A glutamate on one helix of the target, a tetratricopeptide repeat protein from Phycisphaerae, lies at the centre of this binding site. The CDR1 and CDR3 loops of a nanobody meet around it, offering hydrogen bonds, a salt bridge and close packing.

Target sequence: MSNASDRLTKLQAMLERQPGDTFTLYAIGLEYKKAGDHERAIEHLDKVIQFDPGYCYAYYQKGQILETVGDIDAAKTVYQAGIASARAKGDAHALSELQGALQMIE

Starting nanobody: QVQLQESGGGLVQPGGSLRLSCAASGRISSAAALGWFRQAPGKGREFVASIRWSDGSTDYTDSVKGRFTISRDNAKNTMYLQMNNLKPEDTATYYCARWLASTLRPSEGKPYHWGQGTQVTVSS

Predicted starting complex, target first:
């Protein structure tokens, strides 16, 4: 049966086969976030954004991690970048989620 | 678990040079910043210099600009502080520190990993 360690190992093997796969990078980022490894989580979310700047939820997740560690100014900056991305993409749902997150810490 | 180990401290005359090293026991991620703080006797820890691991960008406190150079060797998971034209006021325990690279100028409470410290003494 899969557990967090097994899921991460499987995802890392998938990434090795397709190093730029944004779905796999995002999933690894979330596994590290859940484990409390904020450094590794942000590293993977940043790669998602690098490969696909329109991956709106990567900005959201990064902002959430930055709030958790008390980096509120950095969280605001990331949410603002995600809002710009969601507007450019026309993703109304992601835009609403990012605006709500920013408003909660403004 | 990643550990930070400083080395390279010592006794040097004014105007002399030292090179500090900070080795991490494992890979340093692109989301990290590393840097140096120092603490003189009876004083708090003060920021000296930092480097963003992803791109090597740096920041320095004003009193060391032009004299100190921070650098990194990504493959060795090691950062360095080249300290030139040392002055008596540079005498302190120097600490290696690690934090999330959202800032290159962190408050003393932001680092989540610290080294043990290495003594630098600048004396005639």
């Amino acid at each position: 049966m899969s557990n967090a360690s097994d899921r991460l190992t499987k995802l890392q093997a998938m990434l090795e086969r397709q190093p730029g796969d944004t779905f796999t990078l995002y999933a690894i980022g979330l596994e590290y976030k859940k484990a409390g490894d904020h450094e590794r989580a942000i590293e993977h979310l940043d790669k998602v954004i690098q490969f696909d700047p329109g991956y709106c939820y990567a900005y959201y997740q990064k902002g959430q991690i930055l709030e958790t560690v008390g980096d509120i100014d950095a969280a605001k900056t990331v949410y603002q970048a995600g809002i710009a991305s969601a507007r450019a993409k026309g993703d109304a749902h992601a835009l609403s989620e990012l605006q709500g997150a920013l408003q909660m810490i403004e | 678990q990643v550990q930070l180990q400083e080395s390279g401290g010592g006794l040097v005359q004014p105007g002399g040079s030292l090179r500090l090293s900070c080795a991490a026991s494992g890979r340093i991620s692109s989301a990290a910043a590393l840097g140096w703080f120092r603490q003189a006797p009876g004083k708090g820890r003060e920021f000296v210099a930092s480097i963003r691991w992803s791109d090597g960008s740096t920041d320095y406190t004003d009193s060391v600009k032009g004299r100190f150079t921070i650098s990194r060797d990504n493959a060795k998971n090691t950062m360095y502080l080249q300290m030139n034209n040392l002055k008596p006021e540079d005498t302190a325990t120097y600490y290696c520190a690690r934090w999330l690279a959202s800032t290159l100028r962190p408050s003393e409470g932001k680092p989540y990993h610290w080294g043990q410290g290495t003594q630098v003494t600048v004396s005639s």

All structures and binding outcomes here are computational predictions, and none has been measured. Residues are numbered sequentially along each chain, without an antibody numbering scheme.

The central glutamate is the target's Glu39, and its helical neighbours are His38, Arg40, Ile42 and Glu43. CDR1 lies against this helix, while CDR3 also reaches the target's Val69 and a loop residue, Asp71. Each variant makes one change to the parent sequence, meaning the best design so far, and is judged against it.

The first variant changes Ser102 to Thr in CDR3, where the serine hydrogen bonds to the target's Asp71. This is predicted to strengthen binding. Threonine keeps the bond and also rests against the target's Ala74, although the binder's Leu100 loses touch with the target's His38. The added methyl group probably supplies packing without sacrificing the hydroxyl. Thr102 becomes part of the parent sequence.

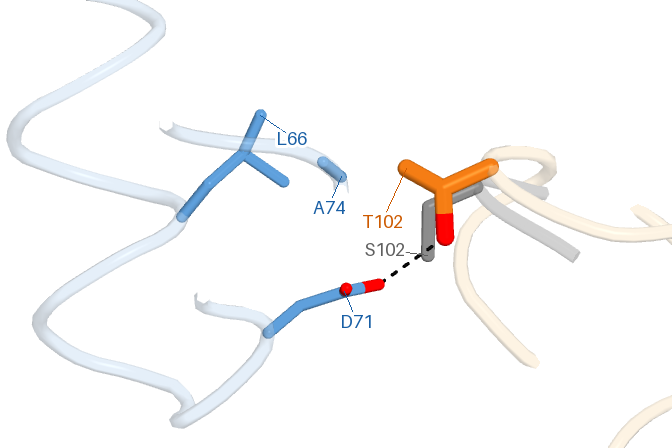
Ser102 to Thr, with the old side chain in gray, the new one in orange and the target's Leu66, Asp71 and Ala74 in blue. Only one of the repeated predictions is pictured each time, with dashes for its possible hydrogen bonds; a bond that most other predictions lack is treated as absent in the text.

In CDR1, Ser30 forms a backbone hydrogen bond to the target's Glu43. Changing Ser30 to Glu is predicted to weaken binding greatly. The complex cannot be modelled reliably, so its contacts are unknown, but a longer, charged side chain may be hard to accommodate so close to the helix.

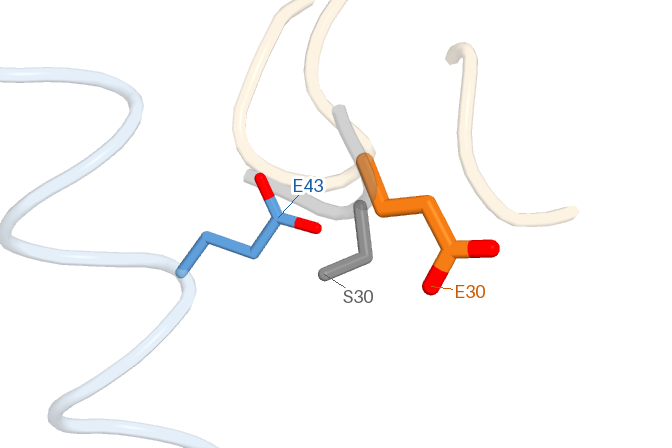
Ser30 to Glu, beside the target's Glu43.

Ser30 to Arg puts the opposite charge on the residue whose backbone bonds to the target's Glu43. It too is predicted to be very harmful, and no trustworthy arrangement emerges. Since both charges fare badly, size or an effect on loop shape is a likelier explanation than repulsion alone.

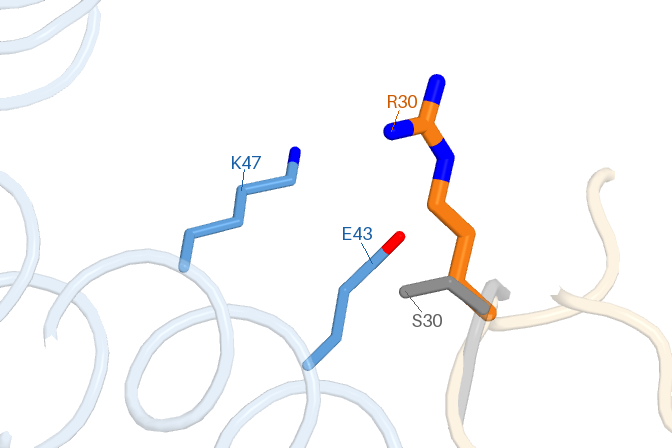
Ser30 to Arg, overlaid on the parent's pose, with the target's Glu43 and Lys47.

Tyr112 to Ile replaces a CDR3 side chain that hydrogen bonds to the target's Glu39. Predicted binding falls sharply. Isoleucine makes no lasting contact, and CDR1 is affected too: Ser29 shifts its hydrogen bond to the backbone of Glu39, and Ala32 stops packing against that residue. The tyrosine may help hold the glutamate where both loops can use it.

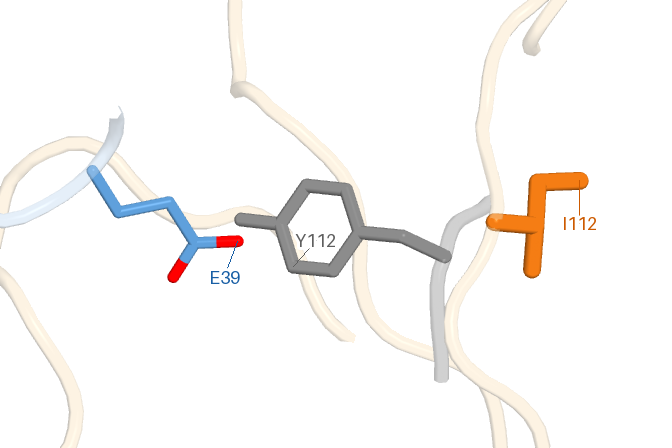
Tyr112 to Ile, with the target's Glu39.

Arg27 in CDR1 forms a salt bridge with the target's Glu43 but also sits near the target's positively charged Arg40. Changing Arg27 to Gly is predicted to weaken binding. Glycine only grazes Arg40, while the binder's Gly26 gains a backbone hydrogen bond to it. The lost salt bridge apparently outweighs both that bond and any relief from repulsion.

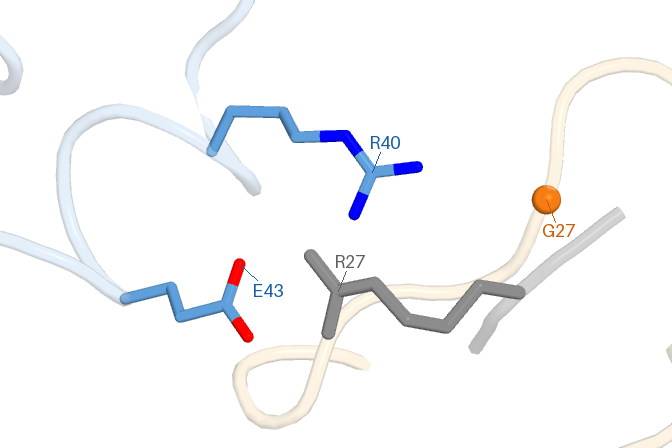
Arg27 to Gly, with the target's Arg40 and Glu43.

The next variant takes Ala32 to Asn, at a CDR1 position tucked against the target's Glu39. The prediction is much weaker binding, with no dependable structure to inspect. Asparagine can donate hydrogen bonds to a carboxylate, but there may be too little room here for its amide.

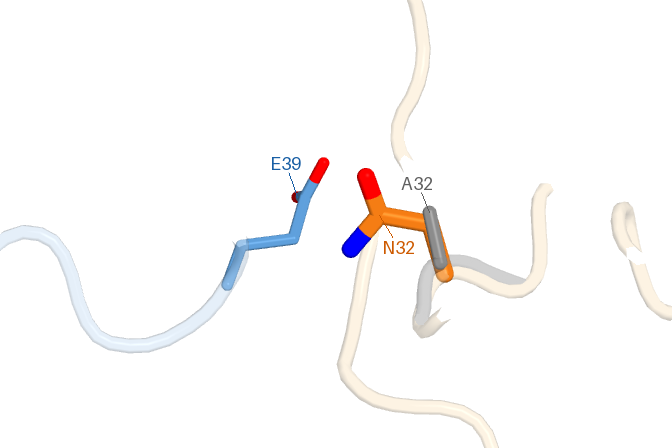
Ala32 to Asn, superimposed on the parent's pose near the target's Glu39.

Arg98 to Glu reverses the charge of the CDR3 residue that forms a salt bridge with the target's Glu39. This is predicted to be severely harmful. The nanobody's placement becomes uncertain, plausibly because an attraction at the heart of the site gives way to repulsion between carboxylates.

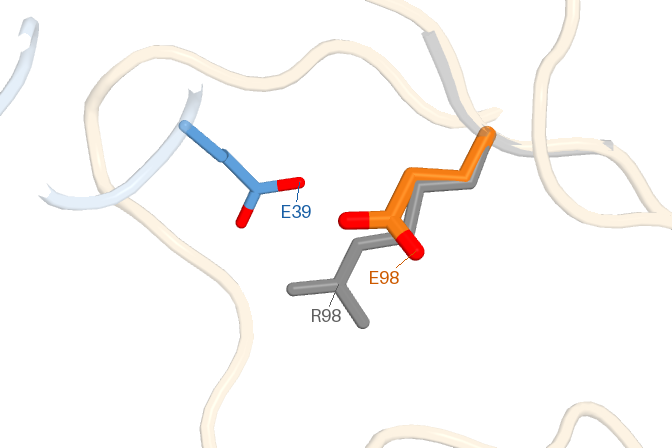
Arg98 to Glu, overlaid on the parent's pose, with the target's Glu39.

Tyr112 to Phe keeps the aromatic ring and removes only the hydroxyl from a residue that hydrogen bonds to the target's Glu39. Binding is predicted to weaken greatly, and no reliable complex results. Together with the isoleucine variant, this suggests that hydrophobic bulk cannot stand in for a well-placed hydrogen bond donor.

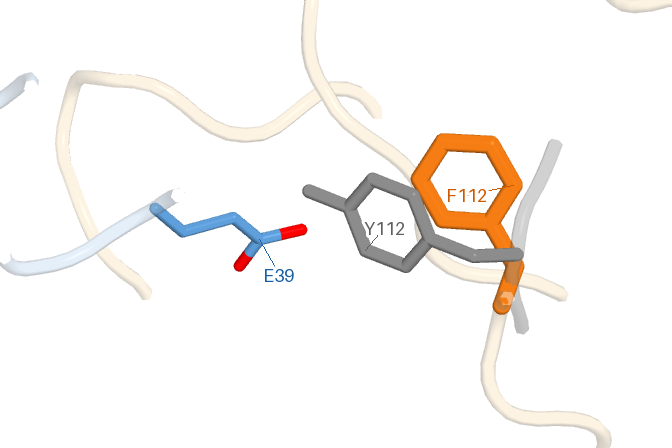
Tyr112 to Phe, beside the target's Glu39.

Ser29 in CDR1 hydrogen bonds to the target's Glu39 and lies against both it and Glu43. Changing Ser29 to Arg is predicted to be very harmful. No convincing binding arrangement is found. A positive charge suits acidic neighbours in principle, but arginine is probably too long for a place where a short hydroxyl-bearing side chain already reaches its partner.

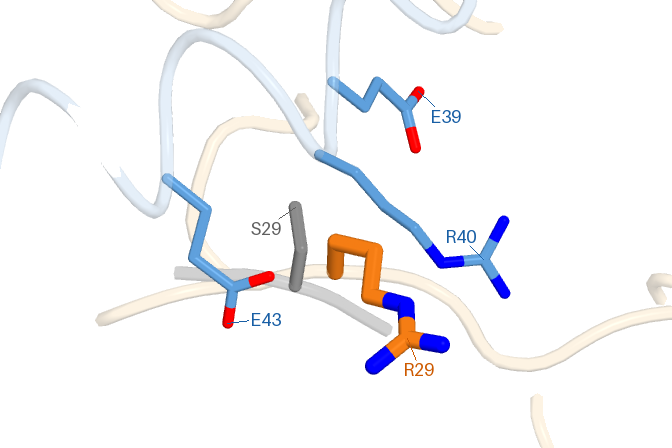
Ser29 to Arg, with the target's Glu39, Arg40 and Glu43.

Ala31 to Thr enlarges a CDR1 residue nestled among the target's Glu39, Ile42 and Glu43. A large loss of binding is predicted. The structure is too uncertain to read contacts from, but a branched side chain may keep the loop from lying flat on the helix.

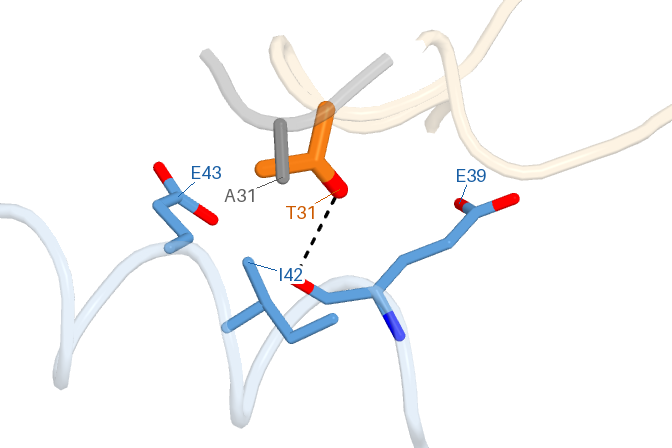
Ala31 to Thr, among the target's Glu39, Ile42 and Glu43.

Leu100 in CDR3 rests against the target's Glu39 and Ile42. Changing Leu100 to Phe is predicted to weaken binding. The ring keeps those contacts and also reaches the target's His38 and Val69, but the binder's Ala32 loses its packing against Glu39. A rigid ring may touch more surface while fitting less well.

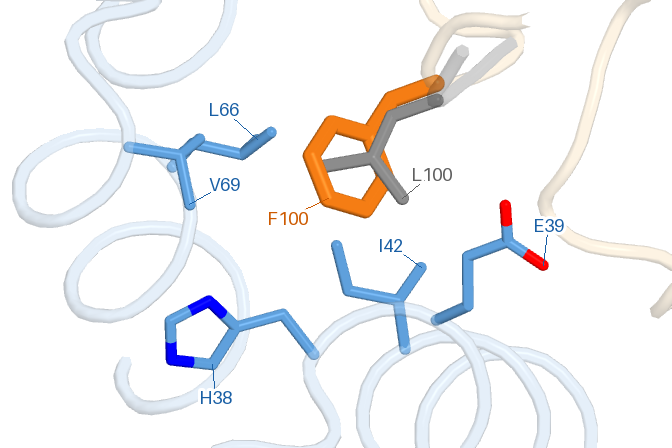
Leu100 to Phe, with the target's His38, Glu39, Ile42, Leu66 and Val69.

Leu100 to His offers a smaller, more polar ring where leucine meets the target's Glu39 and Ile42. Predicted binding drops steeply, and the nanobody cannot be placed with confidence. Histidine may combine an awkward flat shape with a poor match to the hydrophobic Ile42.

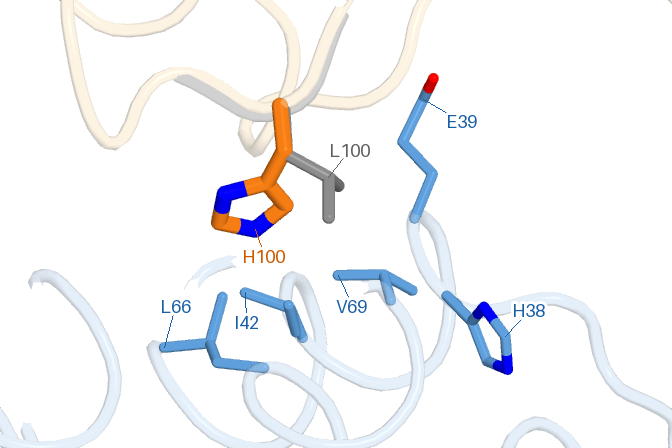
Leu100 to His, laid onto the parent's pose, with the target's His38, Glu39, Ile42, Leu66 and Val69.

Ser29 to Thr adds a methyl group to the serine that bonds to the target's Glu39 and touches Glu43. The change is predicted to be helpful. Threonine preserves the serine's contacts and adds a backbone hydrogen bond to Glu39, while the binder's Ser30 loses its backbone bond to Glu43. Unlike arginine, threonine remains short and keeps the hydroxyl, and its branch may steady the loop. The parent sequence now carries Thr29 and Thr102.

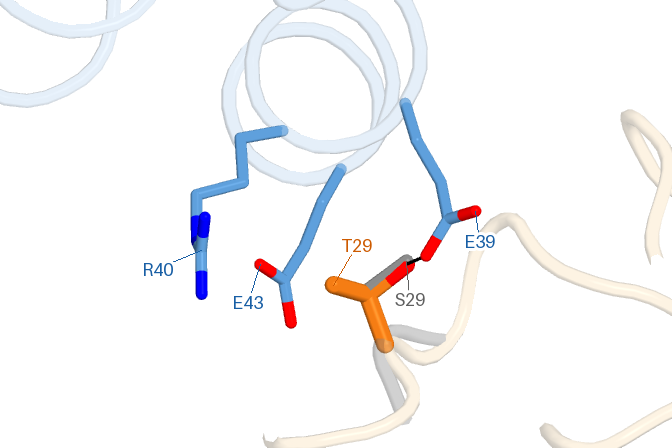
Ser29 to Thr, with the target's Glu39, Arg40 and Glu43.

On this background, Leu100 to Tyr replaces the leucine against the target's Glu39 and Ile42 with a hydroxyl-bearing ring. This is predicted to weaken binding greatly. Tyrosine keeps both contacts and adds the target's His38 and Val69, and the binder's Ser30 regains hydrogen bonding to Glu43. These gains do not explain the outcome, though all the rings tried here point to a preference for leucine's aliphatic shape.

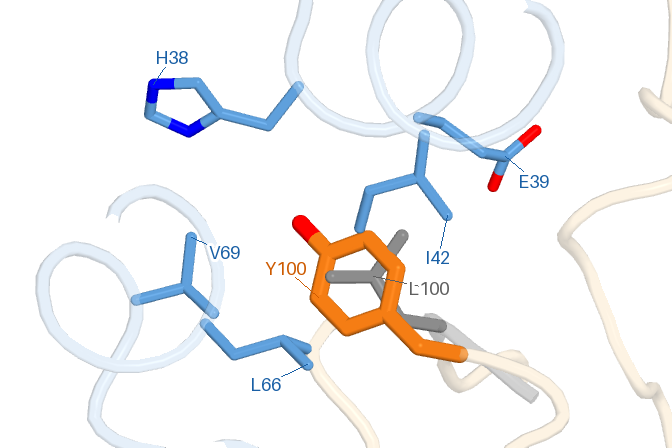
Leu100 to Tyr, with the target's His38, Glu39, Ile42, Leu66 and Val69.

Lys110 in CDR3 forms a salt bridge with the target's Asp71. Changing Lys110 to Ile is predicted to be highly harmful, leaving no credible model of the complex. Isoleucine has neither the charge nor the reach of lysine, so CDR3 probably loses an anchor on the target's loop.

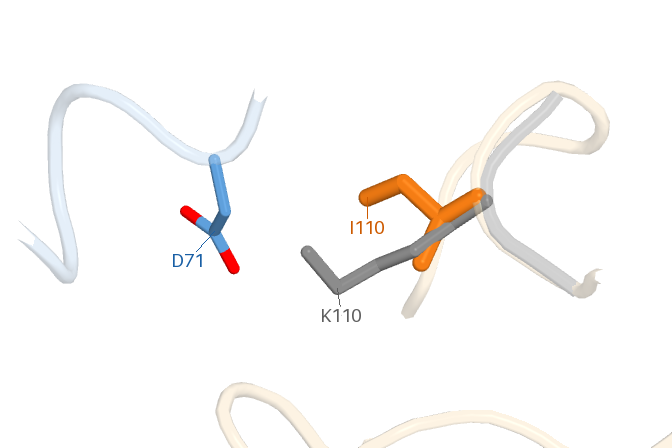
Lys110 to Ile, superimposed on the parent's pose near the target's Asp71.

Arg27 to Val puts a compact hydrophobic group where arginine pairs with the target's Glu43, close to Arg40. Weaker binding is predicted. Valine finds no stable contact with the target. As with glycine, the likely cost is the salt bridge, which seems useful though less critical than those made by CDR3.

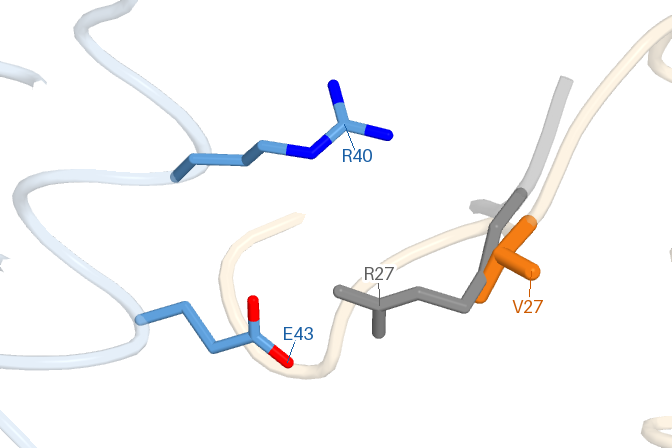
Arg27 to Val, with the target's Arg40 and Glu43.

Ala31 to Val adds nonpolar bulk where alanine meets the target's Glu39, Ile42 and Glu43. The change is predicted to be very harmful, and the binding geometry is left unresolved. Valine and threonine share a branched shape but differ in polarity, so their similar outcomes suggest crowding.

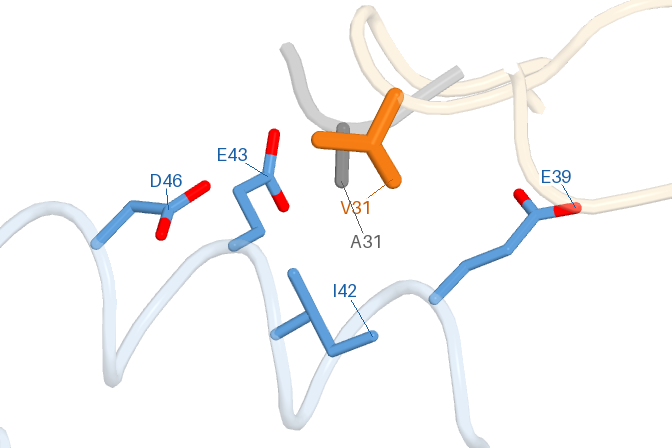
Ala31 to Val, with the target's Glu39, Ile42, Glu43 and Asp46.

Ala32 to Gly removes the methyl group from a residue that presses on the target's Glu39. Binding is predicted to weaken markedly. Glycine makes only glancing contact with the glutamate and may also loosen the loop. With asparagine faring badly too, alanine appears to be about the size this space accepts.

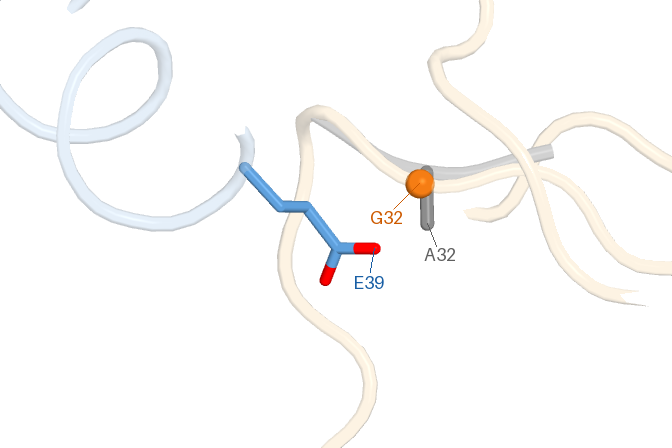
Ala32 to Gly, beside the target's Glu39.

Tyr112 to Lys offers a positive charge in place of the tyrosine that hydrogen bonds to the target's Glu39. Much weaker binding is predicted. Lysine forms no persistent contact, and the binder's Thr29 loses its backbone bond to Glu39, although Ser30 regains hydrogen bonding to the target's Glu43. A flexible amine apparently cannot replace a hydroxyl held in position by a rigid ring.

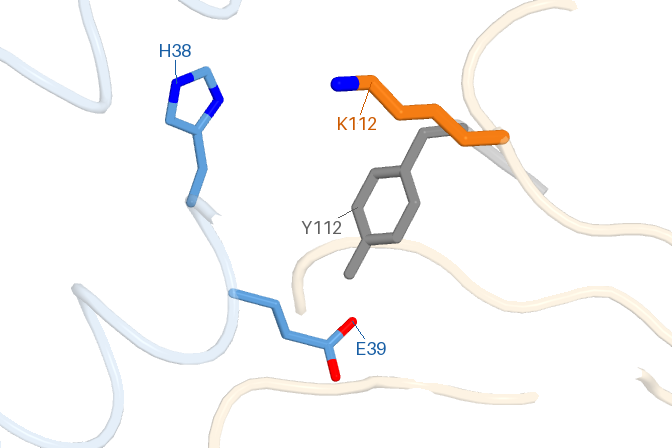
Tyr112 to Lys, with the target's His38 and Glu39.

The best design overall combines Ser29 to Thr with Ser102 to Thr. Its interface is modelled with confidence, and it is predicted to bind much more strongly than the starting nanobody.

Final sequence: QVQLQESGGGLVQPGGSLRLSCAASGRITSAAALGWFRQAPGKGREFVASIRWSDGSTDYTDSVKGRFTISRDNAKNTMYLQMNNLKPEDTATYYCARWLATTLRPSEGKPYHWGQGTQVTVSS

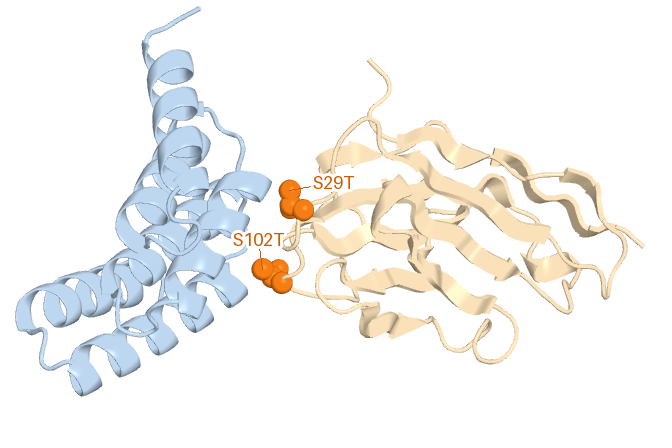
The whole final complex, with the target in pale blue, the binder in pale orange and the changed side chains, Thr29 and Thr102, as orange spheres.

The predictions favor a binder that fits closely around the target's Glu39, with a positive charge from Arg98, hydroxyls from Tyr112 and Thr29, and a methyl group from Ala32. Against the target's Ile42, they favor the small Ala31 and the aliphatic Leu100. The target's Asp71 is a second anchor, best served by the charge of Lys110 and the hydroxyl of Thr102, which also packs against the target's Ala74. The binder's Arg27 adds a supporting salt bridge to the target's Glu43.

The changes to avoid, by these predictions, are removing those salt bridges or the tyrosine hydroxyl, placing long charged side chains at binder positions 29 or 30, branching at 31, resizing 32, and putting a ring at 100. Although the site is acidic, added positive charge is not favored at any position tried. The modelled gains come from small additions that preserve an existing hydrogen bond and build a contact beside it.